# Mutating a minibinder against ribosomal protein uL5

The target was the bacterial large ribosomal subunit protein uL5.

Target sequence: MKKVKKNTMTREKKLMEELKIDNVHAVPVIKTVAVNCGVGKQRDDKVFIEAVKNDLARITGQKPQERKARKAVAGFNVRQGNLVGLRVTLRGQRMRDFIEKFVNVTLPRVRDFRGVLLKSFDRNGNLNIGLPEQLAFPEINAEKTDVIFGVQVTFVTTAKNQDQALALFKSHGFVFRDDSADDLT

Starting binder: DEEEERELEILYEDFMDAYDYTEELIDYDRNEYHDEEAIKTLERFLRILEFLLRELKEGRMNAEELREGFDEFEEMQDEFREQAREQQ

Predicted structure:
Amino acid sequence: MKKVKKNTMTREKKLMEELKIDNVHAVPVIKTVAVNCGVGKQRDDKVFIEAVKNDLARITGQKPQERKARKAVAGFNVRQGNLVGLRVTLRGQRMRDFIEKFVNVTLPRVRDFRGVLLKSFDRNGNLNIGLPEQLAFPEINAEKTDVIFGVQVTFVTTAKNQDQALALFKSHGFVFRDDSADDLT
Amino acid sequence: DEEEERELEILYEDFMDAYDYTEELIDYDRNEYHDEEAIKTLERFLRILEFLLRELKEGRMNAEELREGFDEFEEMQDEFREQAREQQ
Repeated sequence: MKKVKKNTMTREKKLMEELKIDNVHAVPVIKTVAVNCGVGKQRDDKVFIEAVKNDLARITGQKPQERKARKAVAGFNVRQGNLVGLRVTLRGQRMRDFIEKFVNVTLPRVRDFRGVLLKSFDRNGNLNIGLPEQLAFPEINAEKTDVIFGVQVTFVTTAKNQDQALALFKSHGFVFRDDSADDLT
Repeated sequence: DEEEERELEILYEDFMDAYDYTEELIDYDRNEYHDEEAIKTLERFLRILEFLLRELKEGRMNAEELREGFDEFEEMQDEFREQAREQQ
């Protein structure tokens, strides 16, 4: 006897209707979320690095991986193998939980947040959102935080274009605003 | 070590999530969409994931090897999705 999972595929079916996609396997999905912090300038500051590692682990529930420089850069103090960043890649349920908190808690805590700018999409439909301070995340206690750092959140998708990506992210609860230049210049 | 054990836990969760999703897609195709070729491909995905889960459980592959296997699986998923998009 087969059990029907009542809420499964609900987002996919809505996207099929909206995007006029007949094949469920062609529906865009969010594959992974990468949470990244660049630390190249502070790579020798062990206190800073450990603070970032701890905060990223609190934010994501997952210990970050170190990113190392692949090439030495002439004229700069960066050699192959030097630490340049800390990254967490989220998949599956951890990713879905992160997305829900990000949309419903983190983004509303951002000062003057009025929606994600449409220019935050790349040409492949991926979304990149930078937060200047990790304090936006509810897992971080501002009163006990000695270190402030920026966090870059990248959402990797299977969307073919920006229109599909926009529909996909709206289905996850993201709010967008227009990049109107007249508005801000 | 502790980092290895944590990565294996993450991999297990990733494999199980992909397995559950693949089963969900098979159920959809059997009940609503009726794409027999898609079902065959998805059943192959289940067998690959079962293999990765077994190797993880038996300790025959380390976290790096299992991650590489999952990356290869994800490439197969991308190819499957791309074929579906081309038929759209």

Every structure and change in binding described here was predicted, not measured.

## D14S, R85E and Q87N

The mutant bearing D14S, R85E and Q87N was predicted to underperform the parent sequence, meaning the best design so far. On binder helix 1, S14 lost the aspartate's contact with target R91. On helix 3, E85 still lay against target A26 and K160, while N87 gave up a faint contact with target N23. No single mutation could be blamed, and none was kept.

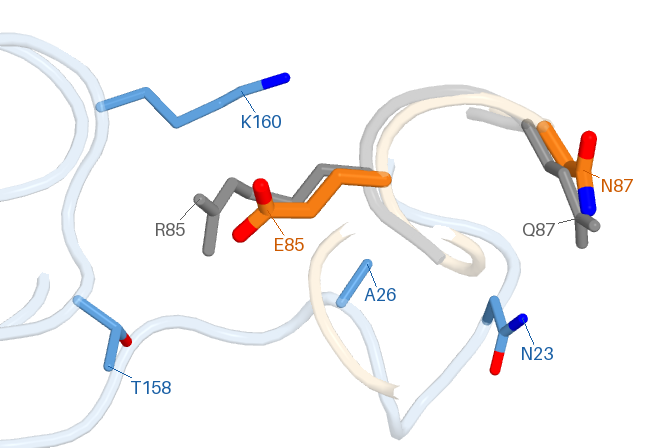
R85E and Q87N near target N23, A26, T158 and K160, with old side chains in gray, new ones in orange and target residues in blue. Throughout, dashed lines are the polar contacts of just the one model drawn; some don't hold up in repeat predictions, and the text doesn't count them.

## D17E, N31D and F70Y

Checked in silico, D17E, N31D and F70Y looked like a downgrade. Binder E17 preserved the salt bridge to target R96, and position 31 had no lasting contact either way. Y70 lost a light touch on target R91, and binder E24 lost its hydrogen bond to target T8. Those losses may have contributed, and the parent sequence stayed.

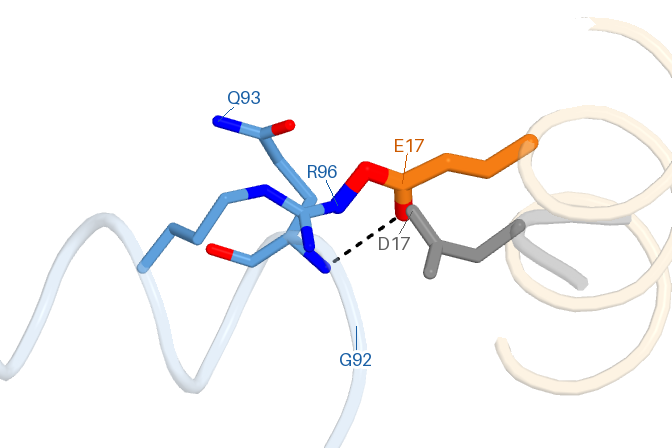
D17E beside target G92, Q93 and R96.

## E24N and L42Y

E24N with L42Y greatly weakened predicted affinity, and the pair was dropped. Binder E24 had hydrogen-bonded to target T8, and L42 on helix 2 had grazed target H25. The mutant could not be placed reliably on the target, so a lost bond or crowding by tyrosine were only guesses at the cause.

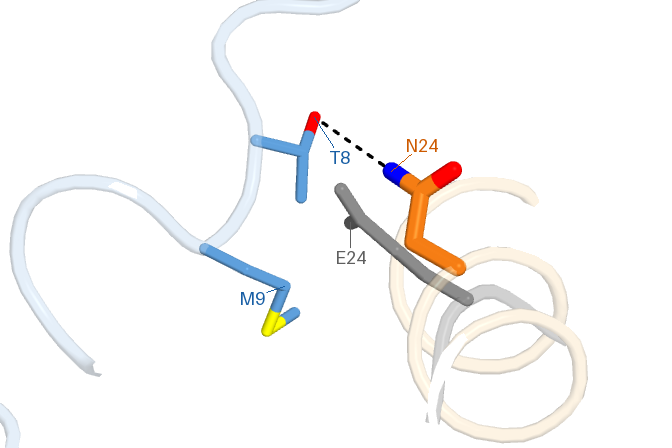
E24N with target T8 and M9.

## I10V, D17E and Y28L

Judged against the parent sequence, the computed effect of I10V, D17E and Y28L was neutral. These helix 1 swaps preserved most contacts: V10 with target Q62 and R94, E17 with target G92 and R96, and L28 with target M9 and V24. Leucine no longer reached target K13, but binder Y33 shifted its packing from target N23 to M16 and V24, perhaps compensating. The mutations were not adopted.

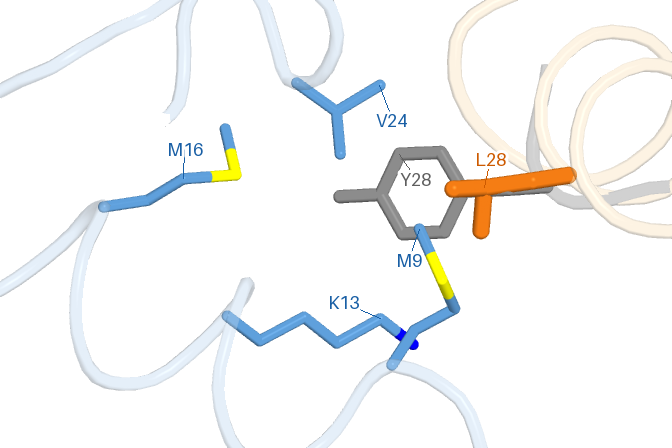
Y28L among target M9, K13, M16 and V24.

## Y28I and A38Y

With Y28I and A38Y, the complex was expected to form far less readily, and no dependable binding mode emerged. Leucine had been tolerated at binder position 28, so losing the aromatic ring seemed an insufficient explanation. Beta-branched isoleucine may have suited the helix poorly, or tyrosine may have been too large where A38 on helix 2 had skimmed target H25. Both were discarded.

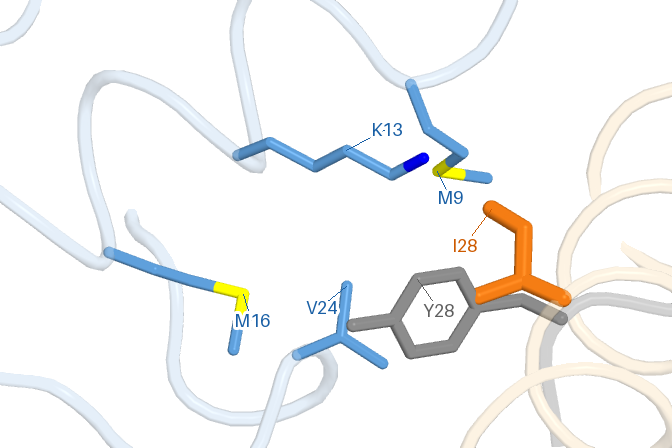
Y28I, laid onto the earlier design's pose, with target M9, K13, M16 and V24.

## I10Y, L25S and A84M

Next came I10Y, L25S and A84M, which sharply lowered modelled affinity. Binder Y10 kept contact with target R94 but lost Q62. S25 scarcely reached target M9 and H25, which leucine had covered, while M84 put more bulk against target H25 and A26. Lost hydrophobic packing and crowding were both plausible causes, and the parent sequence stood.

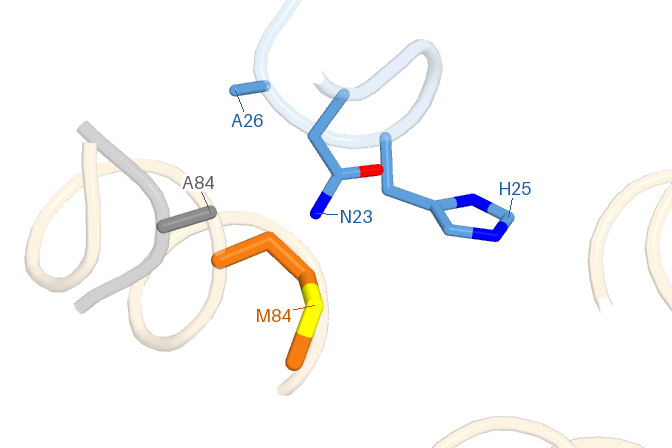
A84M next to target N23, H25 and A26.

## E32W and R85E

The binder carrying E32W and R85E fell short of the parent sequence in the prediction and was set aside. At binder position 32, tryptophan gave up the salt bridge to target K13 and found no stable replacement. E85 still rested on target A26 and K160. It had now appeared in two poorer mutants, though never alone.

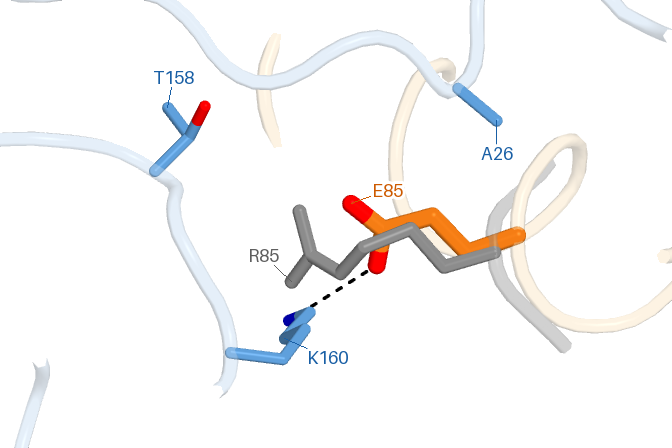
R85E alongside target A26, T158 and K160.

## D14A, A38N and R85K

In silico, D14A, A38N and R85K looked like a wash and were not retained. Binder A14 lost contact with target R91, N38 only brushed target N23 and H25, and K85 added a hydrogen bond to the backbone of target T158. Binder R67 also ceased to sit near the like-charged target R91. Either the D14 contact mattered little or the gains offset its loss.

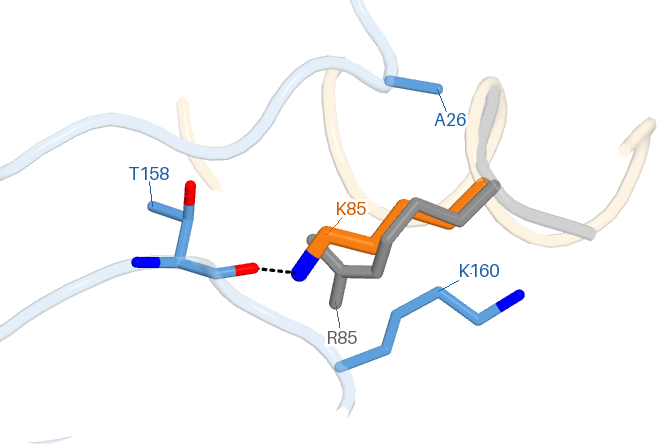
R85K with target A26, T158 and K160.

## R81S and Q88T

R81S and Q88T severely weakened predicted affinity and were rejected. Binder S81 lost the arginine's contact with target T158. At the binder's C-terminus, T88 lost both the packing against target I21 and the hydrogen bond to the backbone of target D22. Both new side chains were shorter, suggesting that reach mattered at one or both sites.

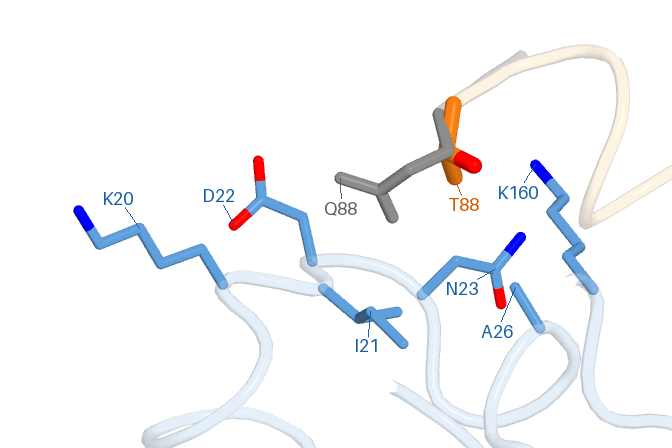
Q88T near target I21, D22, N23, A26 and K160.

## R6E, E13K and Q88E

The computed effect of R6E, E13K and Q88E on binding was an improvement. Binder E6 formed a salt bridge with target K63, where arginine had offered a like charge. E88 nestled against target I21, D22, N23 and A26, hydrogen-bonding to the backbone of D22 and N23 despite the negative charge of D22.

There were apparent costs: binder K13 replaced a salt bridge to target R94 with a like-charge contact, and binder D17 traded its bridge to target R96 for a backbone hydrogen bond at Q93. The gains at the two ends of the chain probably outweighed these, and this mutant became the parent sequence.

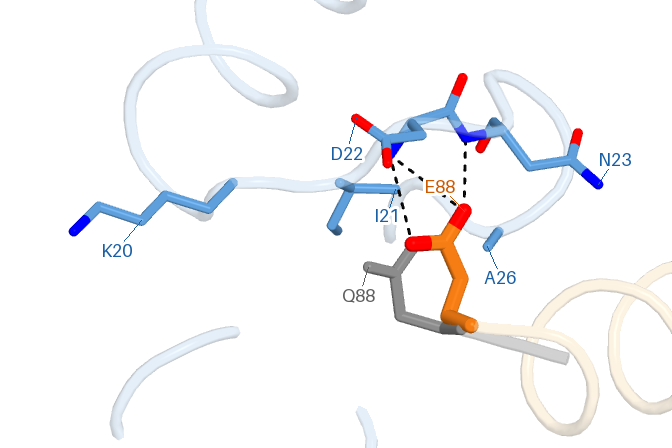
Q88E beside target K20, I21, D22, N23 and A26.

## A84L and E88W

After A84L and E88W, the complex was predicted to form much less readily, and no trustworthy arrangement was found. Tryptophan could not have accepted hydrogen bonds from the target backbone as binder E88 had, and leucine may have overfilled the space between binder position 84 and target H25 and A26. Neither was kept.

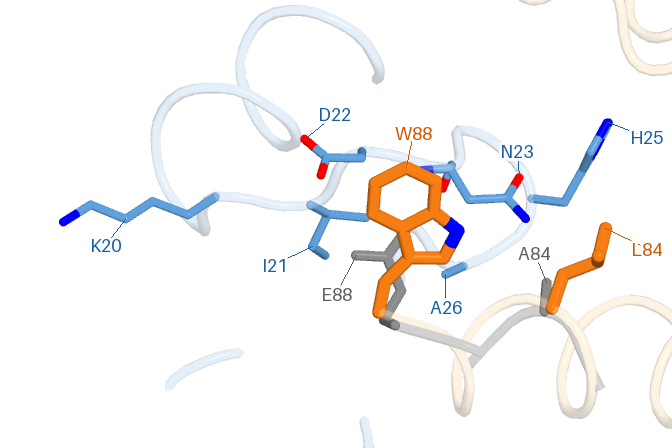
E88W and A84L, laid onto the earlier design's pose, with target I21, D22, N23, H25 and A26.

## D14S, R67K and E74T

For D14S, R67K and E74T, modelled affinity was far below that of the parent sequence, which remained in place. All three binder positions lost touch with target R91, removing the E74 salt bridge along with a likely repulsion from R67. The binder also shifted, and its E6 lost the bridge to target K63. This suggested that the group around target R91 helped hold the binder in position.

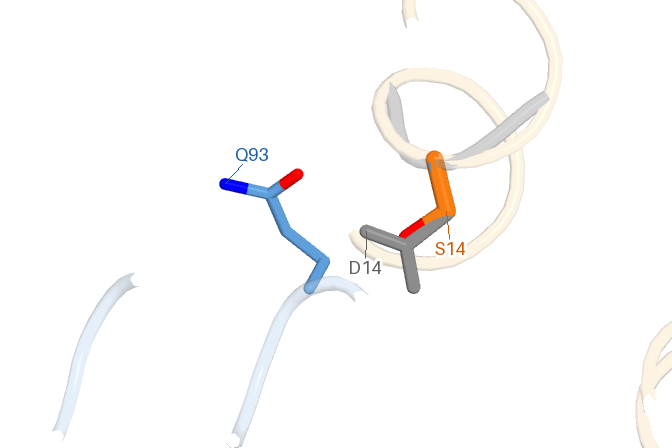
D14S near target Q93, with the old binder laid onto the new pose.

## Y21S, Y28L and E32R

The mutant with Y21S, Y28L and E32R was predicted to perform like the parent sequence and did not replace it. Binder position 21 had only marginal contacts before and after, and L28 again held target M9 and V24. R32 lay against target K13 despite turning a salt bridge into a like-charge pair. A new bridge from binder D14 to target R91 may have balanced that.

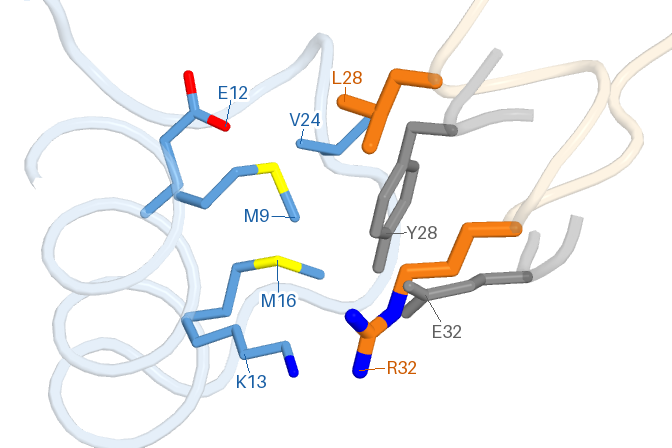
Y28L and E32R with target M9, E12, K13, M16 and V24.

## E6Q, E32W and E74S

On computation, E6Q, E32W and E74S came out as a downgrade and were dropped. Each removed a binder carboxylate and its salt bridge, to target K63, K13 and R91 respectively. Binder E3 took over the bridge to target K63, and binder D17 regained target R96, but these substitutes were apparently not enough.

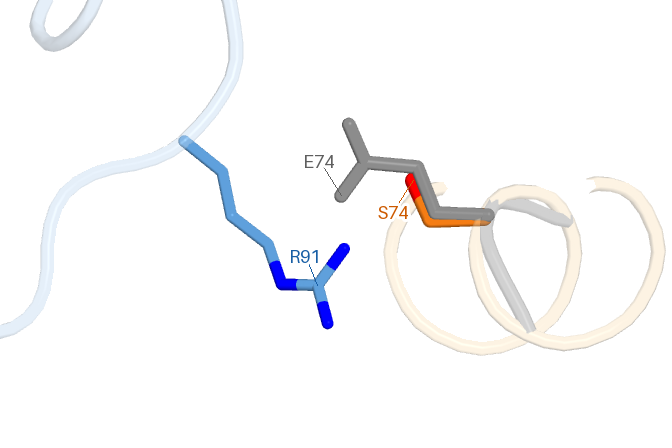
E74S beside target R91, with the old binder laid onto the new pose.

## M16R, F51K and R85Q

M16R, F51K and R85Q improved predicted affinity, and all were carried forward. Binder Q85 stayed against target A26 and K160, shed the positive charge next to that lysine and hydrogen-bonded to the backbone of target T158. That was the most visible explanation, since binder positions 16 and 51 made no persistent target contact, but indirect effects from them remained possible.

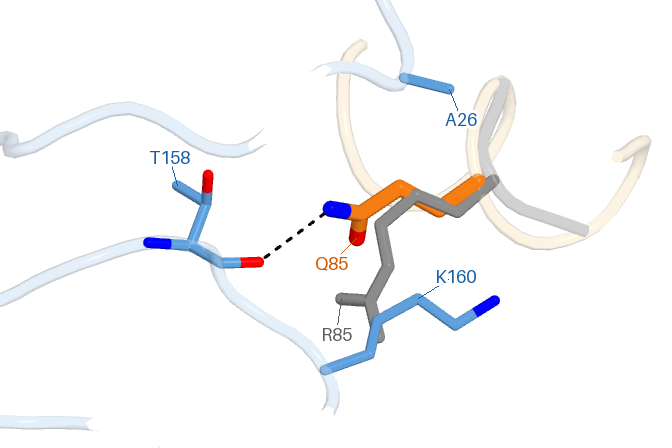
R85Q near target A26, T158 and K160.

## K13R and Q77F

Against this new parent sequence, the modelled effect of the binder mutations K13R and Q77F was an improvement. R13 leaned on the like-charged target R94 just as lysine had, and position 77 on helix 3 had no regular target contact before or after. The contacts did not explain the gain. Both mutations joined the parent sequence.

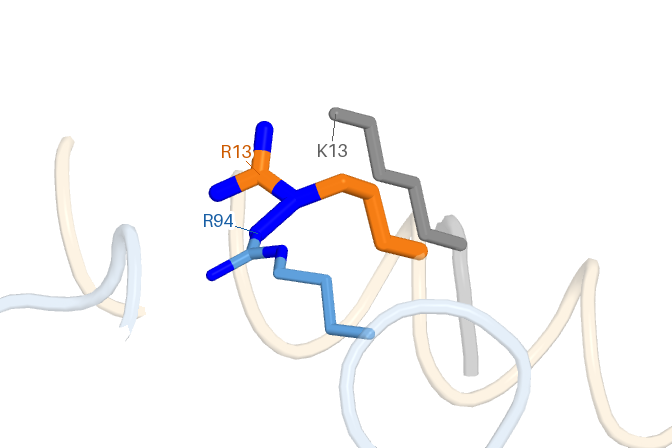
Binder K13R next to target R94.

## I10V, Y21F and L25M

With I10V, Y21F and L25M, the complex was expected to form less readily, so they were left out. Binder V10 still met target Q62, F21 lost glancing contacts with target M9 and V29, and M25 reached target V24 as well as M9 and H25. Binder D17 stopped packing against target Q93. These small changes gave no clear cause.

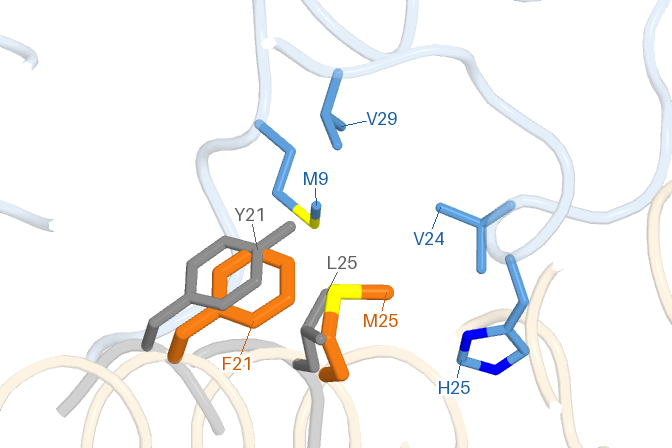
L25M and Y21F among target M9, V24, H25 and V29.

## D29S, F80I and Q85R

In the case of D29S, F80I and Q85R, predicted affinity dropped steeply, and the parent sequence was retained. Binder S29 lost the hydrogen bond to target H25, and I80 met that histidine without an aromatic ring. R85 lost the glutamine's bond to the backbone of target T158, and binder Y33 let go of target N23. Disturbing the surroundings of target H25 plausibly accounted for part of the drop.

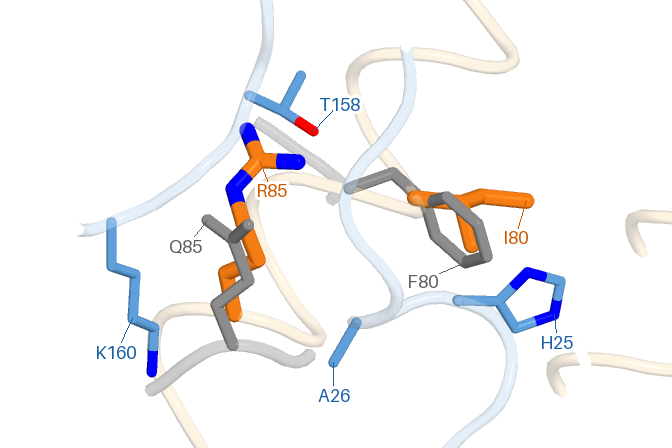
Q85R and F80I with target H25, A26, T158 and K160.

## The resulting design

The best design came from the K13R and Q77F step. Relative to the start it carried R6E, E13R, M16R, F51K, Q77F, R85Q and Q88E, and it was predicted to bind far better, with a confidently modelled interface.

Final binder: DEEEEEELEILYRDFRDAYDYTEELIDYDRNEYHDEEAIKTLERFLRILEKLLRELKEGRMNAEELREGFDEFEEMFDEFREQAQEQE

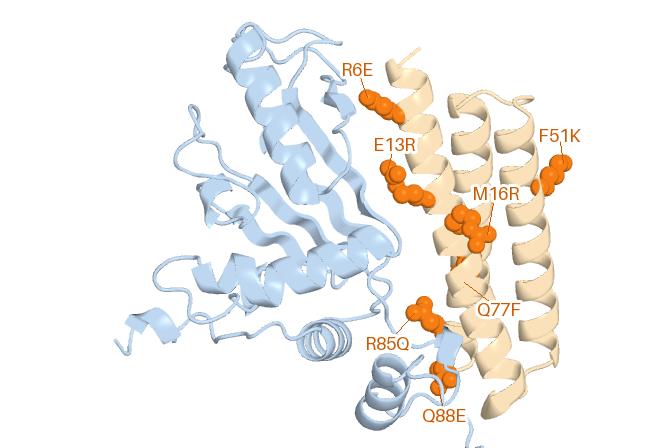
The whole final complex, with the target in pale blue, the binder in pale orange and side chains that differ from the start as orange spheres.

## What uL5 wanted from a binder

The predictions favored an interface built from helices 1 and 3 and the C-terminus. Because mutations always came in groups, preferences at single positions were inferences.

Acidic side chains suited several of the target's basic residues, with binder E6, E74 and D78 pairing with target K63, R91 and K31 respectively, although D78 was never varied. Charge matching was not needed everywhere. The best design placed binder R13 against target R94, and binder position 32 tolerated arginine in one combination, whereas both mutants with tryptophan there fared worse.

Around target H25, the favored binder residues were a hydrophobic L25, a hydrogen-bonding D29, an aromatic F80 and a small A84. At binder position 28, either tyrosine or leucine could cover target M9 and V24. Toward the binder's end, the predictions favored polar side chains that reached the target backbone, with neutral Q85 bonding to target T158 and E88 to target D22 and N23.

The largest predicted losses came in mutants that added bulk near target H25 at binder positions 38, 42 or 84, swapped L25, D29 or R81 for serine, put threonine or tryptophan at position 88, or stripped away the partners of target R91 together. Those were the changes to avoid.